Engineer: A methionine on a helix of the target, an archaeal peroxiredoxin, lies where our 72-residue minibinder is modelled to dock.

The target sequence is: MGSKLSIIVFSGTEDKFIPLGVISQAAAALGFEVRIFVTGWAMLRLLKKAAQPTWPKEFESMVPALMNGMKSINAPSWVDMIKQAKAMGAKVYVCSMMAQAMGLKKEDFNPELVDDIVGVTTFLQEAEGGQILFI

The starting binder is: SEEEERIRRLQEELAALLDELQEILDKKGGRAGHPEIYNLIDAMRYAARFDSAEKLERKVKVAKSLIEEYRQ

Backbone model:
């Protein structure tokens, strides 16, 4: 179980961040070297002034029931799950090209969540030989 | 060797901390009330057999933090 798991996250909606947290935390606990590459609209949720949470429109009416269900099982937030994964060694990177395109610098991101801004080449080199997920 | 002995001590420490955390949670609704944390405990117990000393040290810190969080 010393495998690598590298995860690319593009979408900025909350329904993607929940499984990101669950998978990252579980993989880190299982001993995977976990690397998360945050690009596209997902970057906006990691800013110090984070964008407001959004959900796919077709499921918006079901969100209150989902939130109640998660509360009933004391589910951690996705932010807490990512922080736990990071405490176990997971790394969170932001895409350099997209950050530059949006005029964002490292100082704009929440340092509790983001470890660095890197290029996709560096991410792929570090991911070599492991599993890659795109969410 | 000294490294193997360090790993063994960390494994024992982690196991004891995970036992303590589970005991706290058992009194607060158990697995049904905290499925994600119990899954985390299960994963850490499984991986401890293969973890490096560095990973074990990180998990010991995580386990201590969780105990403090749930003890109250």
């Amino acid at each position: 179980m010393g495998s690598k798991l590298s995860i690319i996250v593009f979408s900025g909606t909350e329904d993607k961040f929940i499984p990101l947290g669950v998978i990252s935390q579980a993989a880190a606990a299982l001993g995977f070297e976990v690397r998360i590459f945050v690009t596209g609209w997902a970057m906006l949720r990691l800013l110090k002034k984070a964008a407001q949470p959004t959900w796919p429109k077709e499921f918006e009416s079901m969100v209150p029931a989902l939130m109640n269900g998660m509360k009933s099982i004391n589910a951690p937030s996705w932010v807490d799950m990512i922080k736990q994964a990071k405490a176990m060694g997971a790394k969170v990177y932001v895409c350099s090209m997209m950050a530059q395109a949006m005029g964002l610098k490292k100082e704009d991101f929440n340092p509790e969540l983001v470890d660095d801004i890197v290029g996709v080449t560096t991410f792929l080199q570090e991911a070599e030989g492991g599993q890659i997920l795109f969410i | 060797s000294e490294e193997e002995e360090r790993i063994r001590r960390l494994q024992e420490e982690l196991a004891a901390l995970l036992d303590e955390l589970q005991e706290i949670l058992d009194k607060k609704g158990g697995r049904a009330g905290h499925p994600e944390i119990y899954n985390l405990i299960d994963a850490m117990r499984y991986a401890a057999r293969f973890d490096s000393a560095e990973k074990l040290e990180r998990k010991v810190k995580v386990a201590k933090s969780l105990i403090e969080e749930y003890r109250q």

How do they meet?

Analyst: Every structure and outcome here is computed, and none is measured. The binder's second and third helices lie against that methionine, Met88, and the target stretch from Gln25 to Gly31. The binder loop leading into the second helix reaches target Asn74.

Engineer: Binder Ala47, in the second helix, rests on target Leu30, and Lys55, in the third, hydrogen-bonds to the backbone of target Gly31. Is binding diminished in the A47D+K55D mutant?

Analyst: Yes, it is predicted to be greatly diminished, so the starting design remains the incumbent. No reliable docking arrangement emerges. Carboxylates probably suit neither a greasy leucine nor a backbone carbonyl, but the two changes cannot be judged separately.

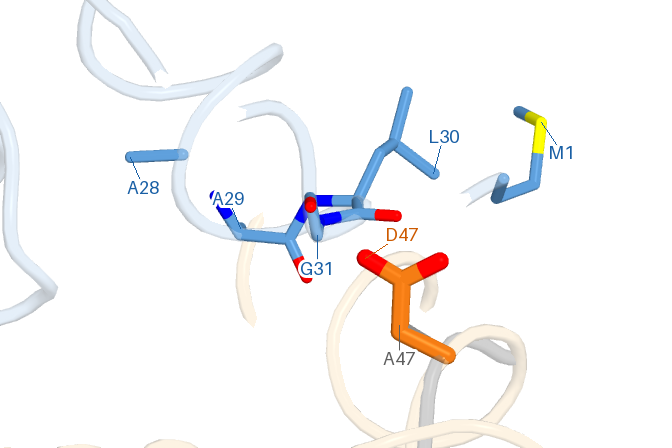
A47D laid onto the earlier pose, with the old side chain gray, the new one orange, and target residues including Leu30 and Gly31 blue. In every panel, a dashed line is a polar contact in that particular model; some don't hold up in repeat predictions, and the text doesn't count them.

Engineer: Binder Gly33, in the loop, makes a backbone hydrogen bond to target Asn74. How would binding shift with G33A?

Analyst: It is predicted to hold steady, and the incumbent stays. Alanine keeps the bond, which needs no side chain, and the loop apparently has room for a methyl group.

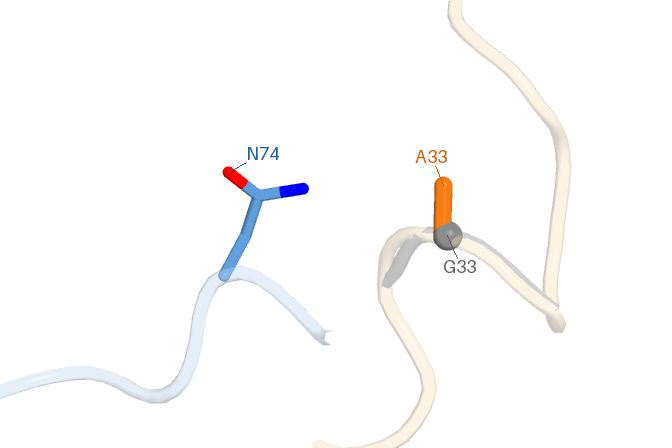
G33A beside target Asn74.

Engineer: Binder Lys59, in the third helix, hydrogen-bonds to the backbone of target Ala29 and lies against Ala29 and Met88. Does K59H improve recognition of the target?

Analyst: No, predicted recognition worsens sharply, and lysine stays. The mutant has no dependable pose to inspect. Histidine is shorter, stiffer and mostly uncharged, so it probably cannot reproduce lysine's reach to that backbone.

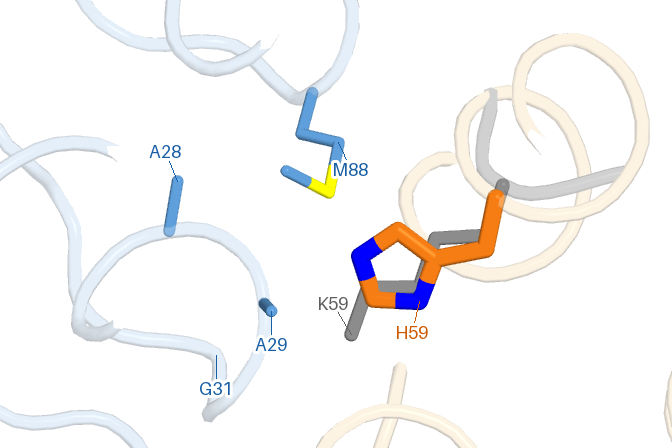
K59H laid onto the earlier pose, with target Ala28, Ala29, Gly31 and Met88.

Engineer: Binder Glu36, in the second helix, hydrogen-bonds to target Gln25 and touches Pro76. If the binder carried E36I, would binding get stronger?

Analyst: Yes, it is predicted to strengthen, and this mutant becomes the incumbent. Ile36 gives up the hydrogen bond and nestles against target Ala75 and Pro76, while binder Tyr46 loses contact with target Leu30. The patch around Pro76 probably prefers a hydrocarbon to a charge that must shed water.

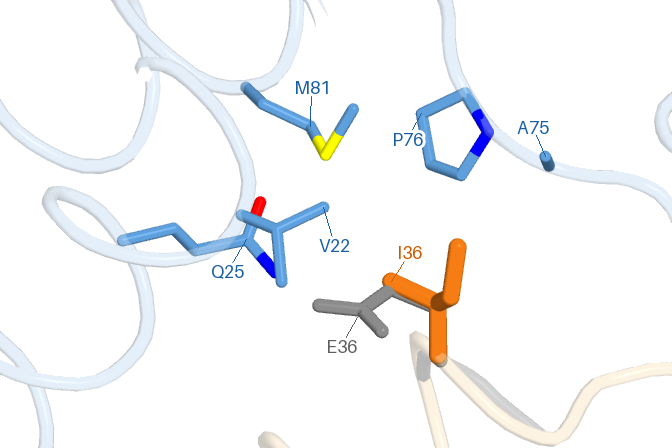
E36I among target Val22, Gln25, Ala75, Pro76 and Met81.

Engineer: Binder Asp51, in the loop between the second and third helices, only grazes target Gly31. Is binding diminished with D51L?

Analyst: Yes, predicted binding falls, so Asp51 stays. Leucine merely brushes target Leu30 and Gly31, and binder Lys59 moves its hydrogen bond from the backbone of target Ala29 to that of Ala28. Aspartate may help shape the turn that positions the third helix.

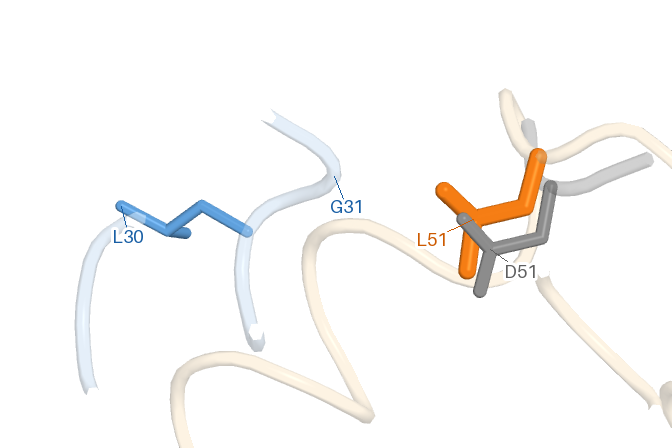
D51L near target Leu30 and Gly31.

Engineer: Binder Ala32, a loop residue, skims target Ile73, while Lys59 holds target Ala29 and Met88. How would binding shift with A32L+K59E?

Analyst: It is expected to weaken greatly, and neither change is kept. Leu32 still skims Ile73, but Glu59 hardly reaches Ala29. Binder Lys55 leaves target Gly31 for the Ala28 backbone and Met88, and binder Arg58 loses target Gly89. Glutamate cannot donate lysine's hydrogen bond, making it the likelier cause, though the pair leaves that unproven.

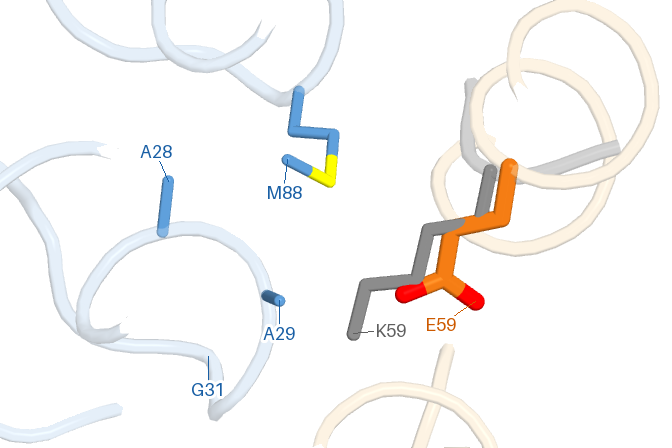
K59E with target Ala28, Ala29, Gly31 and Met88.

Engineer: Binder Ile36 sits against target Ala75 and Pro76, and Lys55 bonds to the target's Gly31 backbone. Does I36L+K55R improve recognition?

Analyst: No, predicted recognition is essentially unaffected, and the incumbent stands. Leucine covers the same residues, and arginine keeps the bond while also leaning on Gly31. Each change seems to preserve the chemistry that matters.

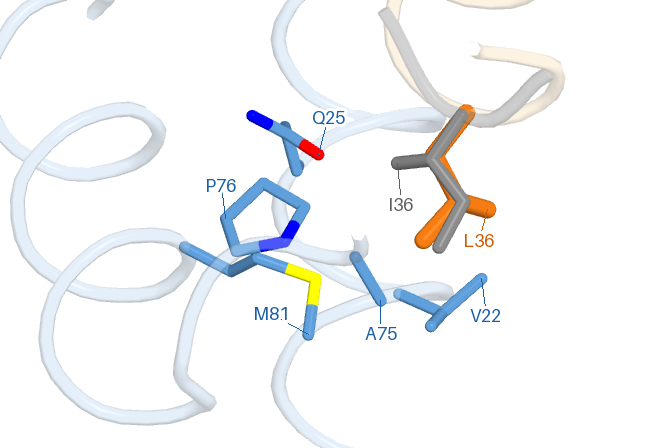
I36L among target Val22, Gln25, Ala75, Pro76 and Met81.

Engineer: I36V shortens that same binder side chain over target Ala75 and Pro76. Would binding get stronger?

Analyst: No, modelled binding stays about the same, so Ile36 remains. Valine keeps only Pro76, and binder Tyr46 regains target Leu30. This suggests that a nonpolar side chain on Pro76 matters more than its exact shape or the Ala75 contact.

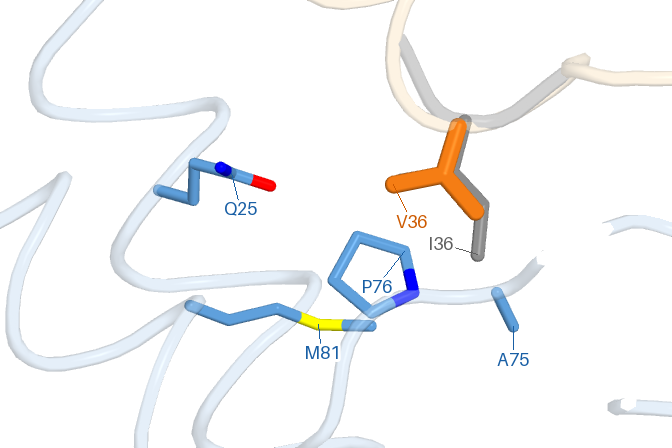
I36V with target Gln25, Ala75, Pro76 and Met81.

Engineer: Binder Leu66, in the third helix, has a glancing contact with target Gln84. Is binding diminished in the L66E mutant?

Analyst: No, it is predicted to be undiminished, though no better, and the change is dropped. Glu66 gains a hydrogen bond to Gln84. At the rim, such a bond probably just replaces bonds to water.

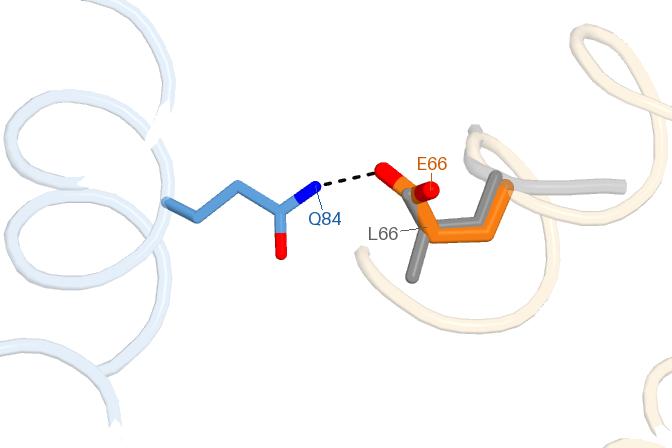
L66E beside target Gln84.

Engineer: Binder Tyr70, near the end of the third helix, has no lasting contact with the target. How would binding shift with Y70V?

Analyst: The prediction shows little shift, so tyrosine stays. Valine makes no lasting contact either, which likely explains the tolerance. Binder Tyr46 again picks up target Leu30, without evident benefit.

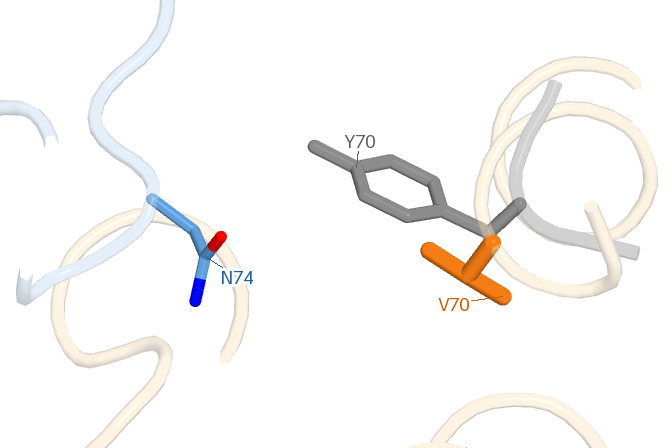
Y70V shown with target Asn74.

Engineer: D51S puts a small polar residue where binder Asp51 grazes target Gly31. Does it improve recognition?

Analyst: No, computed recognition worsens, and aspartate is retained. Serine has no persistent target contact, and binder Lys59 comes off target Met88, although binder Tyr46 regains target Leu30. Both replacements for Asp51 disturb Lys59, which suggests the aspartate supports the interface indirectly.

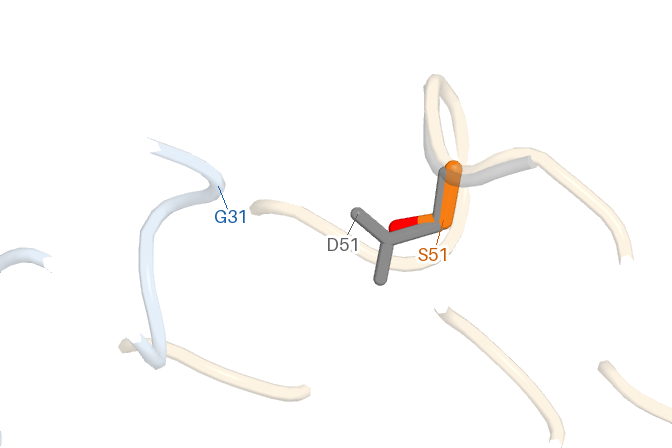
D51S shown with target Gly31.

Engineer: Binder Arg58, in the third helix, lies across target Met88 and Gly89. If the binder carried R58N, would binding get stronger?

Analyst: No, it is expected to stay about level, and the incumbent is unchanged. Asparagine only brushes target Ala87 and Met88, so arginine's packing apparently contributes little.

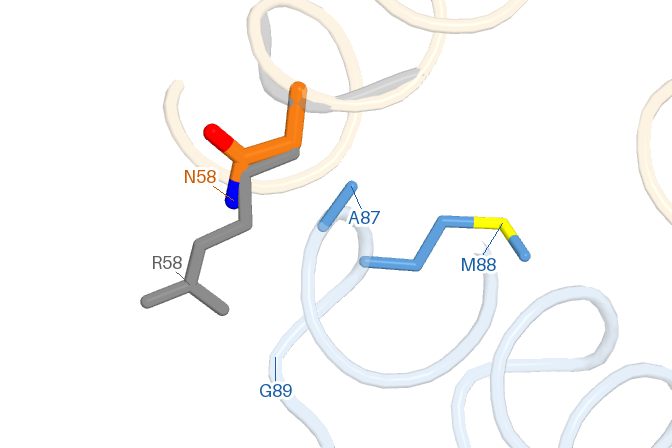
R58N near target Ala87, Met88 and Gly89.

Engineer: Binder His34, in the loop, rests on target Asn74, and Ile37, in the second helix, just reaches target Pro76. Is binding diminished with H34F+I37M?

Analyst: No, predicted binding is enhanced, and both changes join Ile36 in the new incumbent. Phe34 rests on Asn74 and Met37 just reaches Pro76, so the contacts do not explain the gain. A less polar ring may be easier to bury, but neither change can be credited alone.

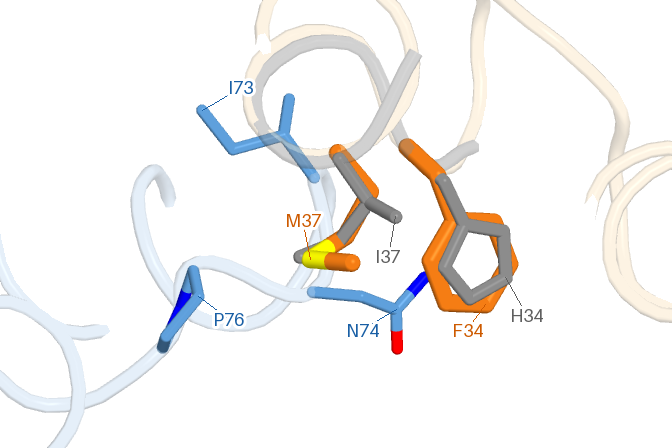
H34F+I37M with target Ile73, Asn74 and Pro76.

Engineer: In this incumbent, binder Lys59 still bonds to the target's Ala29 backbone and presses on Ala29 and Met88. How would binding shift with K59H here?

Analyst: It is predicted to weaken, so lysine stays. Histidine keeps both packing contacts but bonds to the target's Ala28 backbone instead, while binder Val62 gains target Met88. Packing and a neighbouring bond apparently do not replace lysine's link to Ala29.

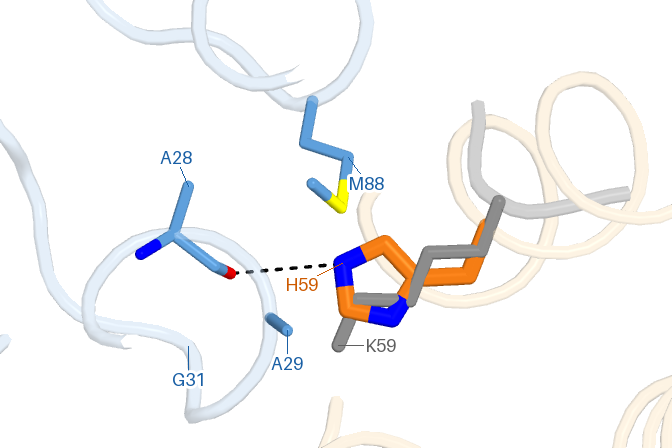
K59H among target Ala28, Ala29, Gly31 and Met88.

Engineer: Binder Glu2, at the start of the first helix, has no stable target contact, and Gly33 has its backbone bond to target Asn74. Does E2P+G33A improve recognition?

Analyst: No, modelled recognition is much the same, and neither change is adopted. Pro2 stays clear of the target, and Ala33 keeps the bond. Proline is often tolerated in a helix's first turn, which may be why it costs little.

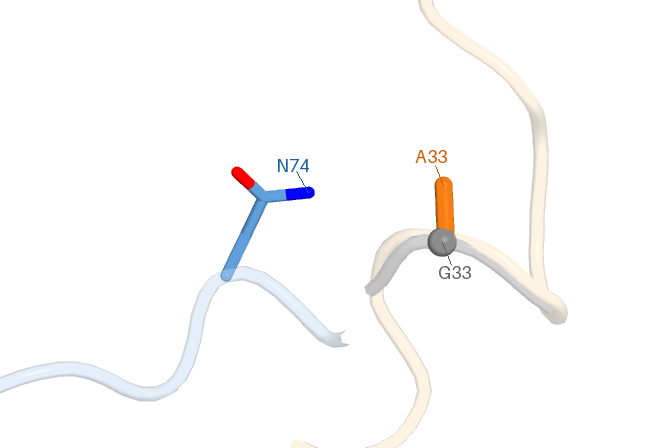
G33A next to target Asn74.

Engineer: Binder Ala16, midway along the first helix, also lacks a stable target contact, unlike Gly33 with its bond to target Asn74. Would A16G+G33A make binding stronger?

Analyst: No, it is predicted to weaken severely, and the incumbent holds. Gly16 stays off the target, Ala33 keeps its bond, and binder Val62 gains target Met88, so the contacts offer no explanation. Since G33A is tolerated in earlier mutants, glycine destabilizing the helix is a plausible cause, though A16G is not seen alone.

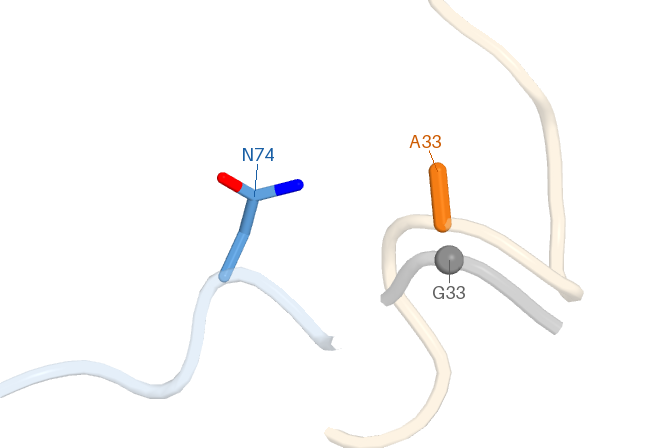
G33A with target Asn74.

Engineer: G33A+K59H alters both the binder glycine bonded to target Asn74 and the lysine holding target Ala29 and Met88. Is binding diminished?

Analyst: Yes, predicted binding drops steeply, and the pair is discarded. Ala33 keeps its bond, and His59 still lies against Ala29 and Met88 but makes no hydrogen bond to the target. Losing the Ala29 bond probably matters again, although G33A may add to the cost.

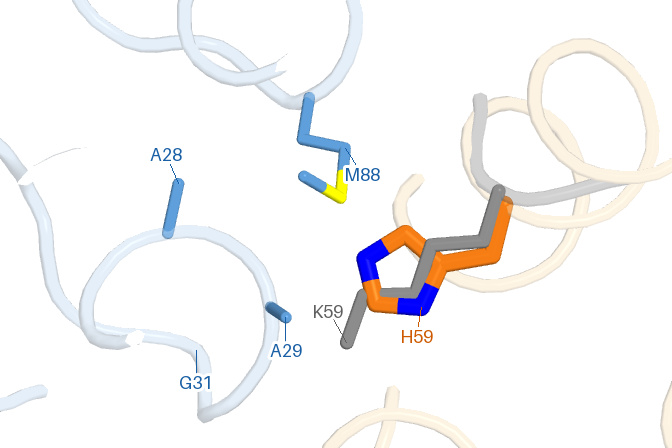
K59H beside target Ala28, Ala29, Gly31 and Met88.

Engineer: Which design comes out best overall?

Analyst: The one carrying H34F+E36I+I37M. It is predicted to bind far better than the start, with a confidently modelled interface.

Its sequence is: SEEEERIRRLQEELAALLDELQEILDKKGGRAGFPIMYNLIDAMRYAARFDSAEKLERKVKVAKSLIEEYRQ

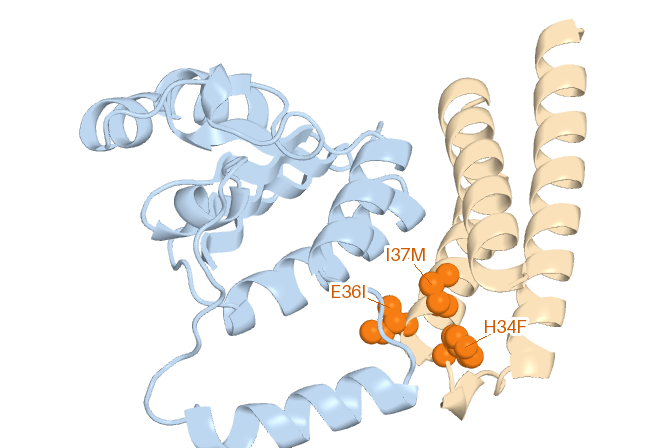
The whole final complex, with the target pale blue, the binder pale orange, and the side chains changed by H34F+E36I+I37M as orange spheres.

Engineer: What does this target want from a binder?

Analyst: The predictions favor nonpolar packing combined with hydrogen bonds to the target's backbone. The clearest requirement is lysine at binder position 59, bonding to target Ala29 and lying against Met88, with binder Asp51 apparently helping to place it. Binder position 36 favors an aliphatic side chain on target Pro76, with isoleucine, leucine and valine faring similarly. Binder Phe34 and Met37 are favored as a pair, near target Asn74 and Pro76.

At binder position 55, either lysine or arginine reaches the target's Gly31 backbone. Binder Ala43 and Ala47 cover target Leu30, while binder Pro35, Leu40 and Met44 meet target Ile73, Gln25 and Met88 respectively, though none of these is changed alone. Binder positions 58, 66 and 70 tolerate the replacements tried, without gain.

The predictions argue against histidine or glutamate at binder position 59, replacing Asp51, putting aspartates at 47 and 55 together, and probably placing glycine in the middle of the first helix.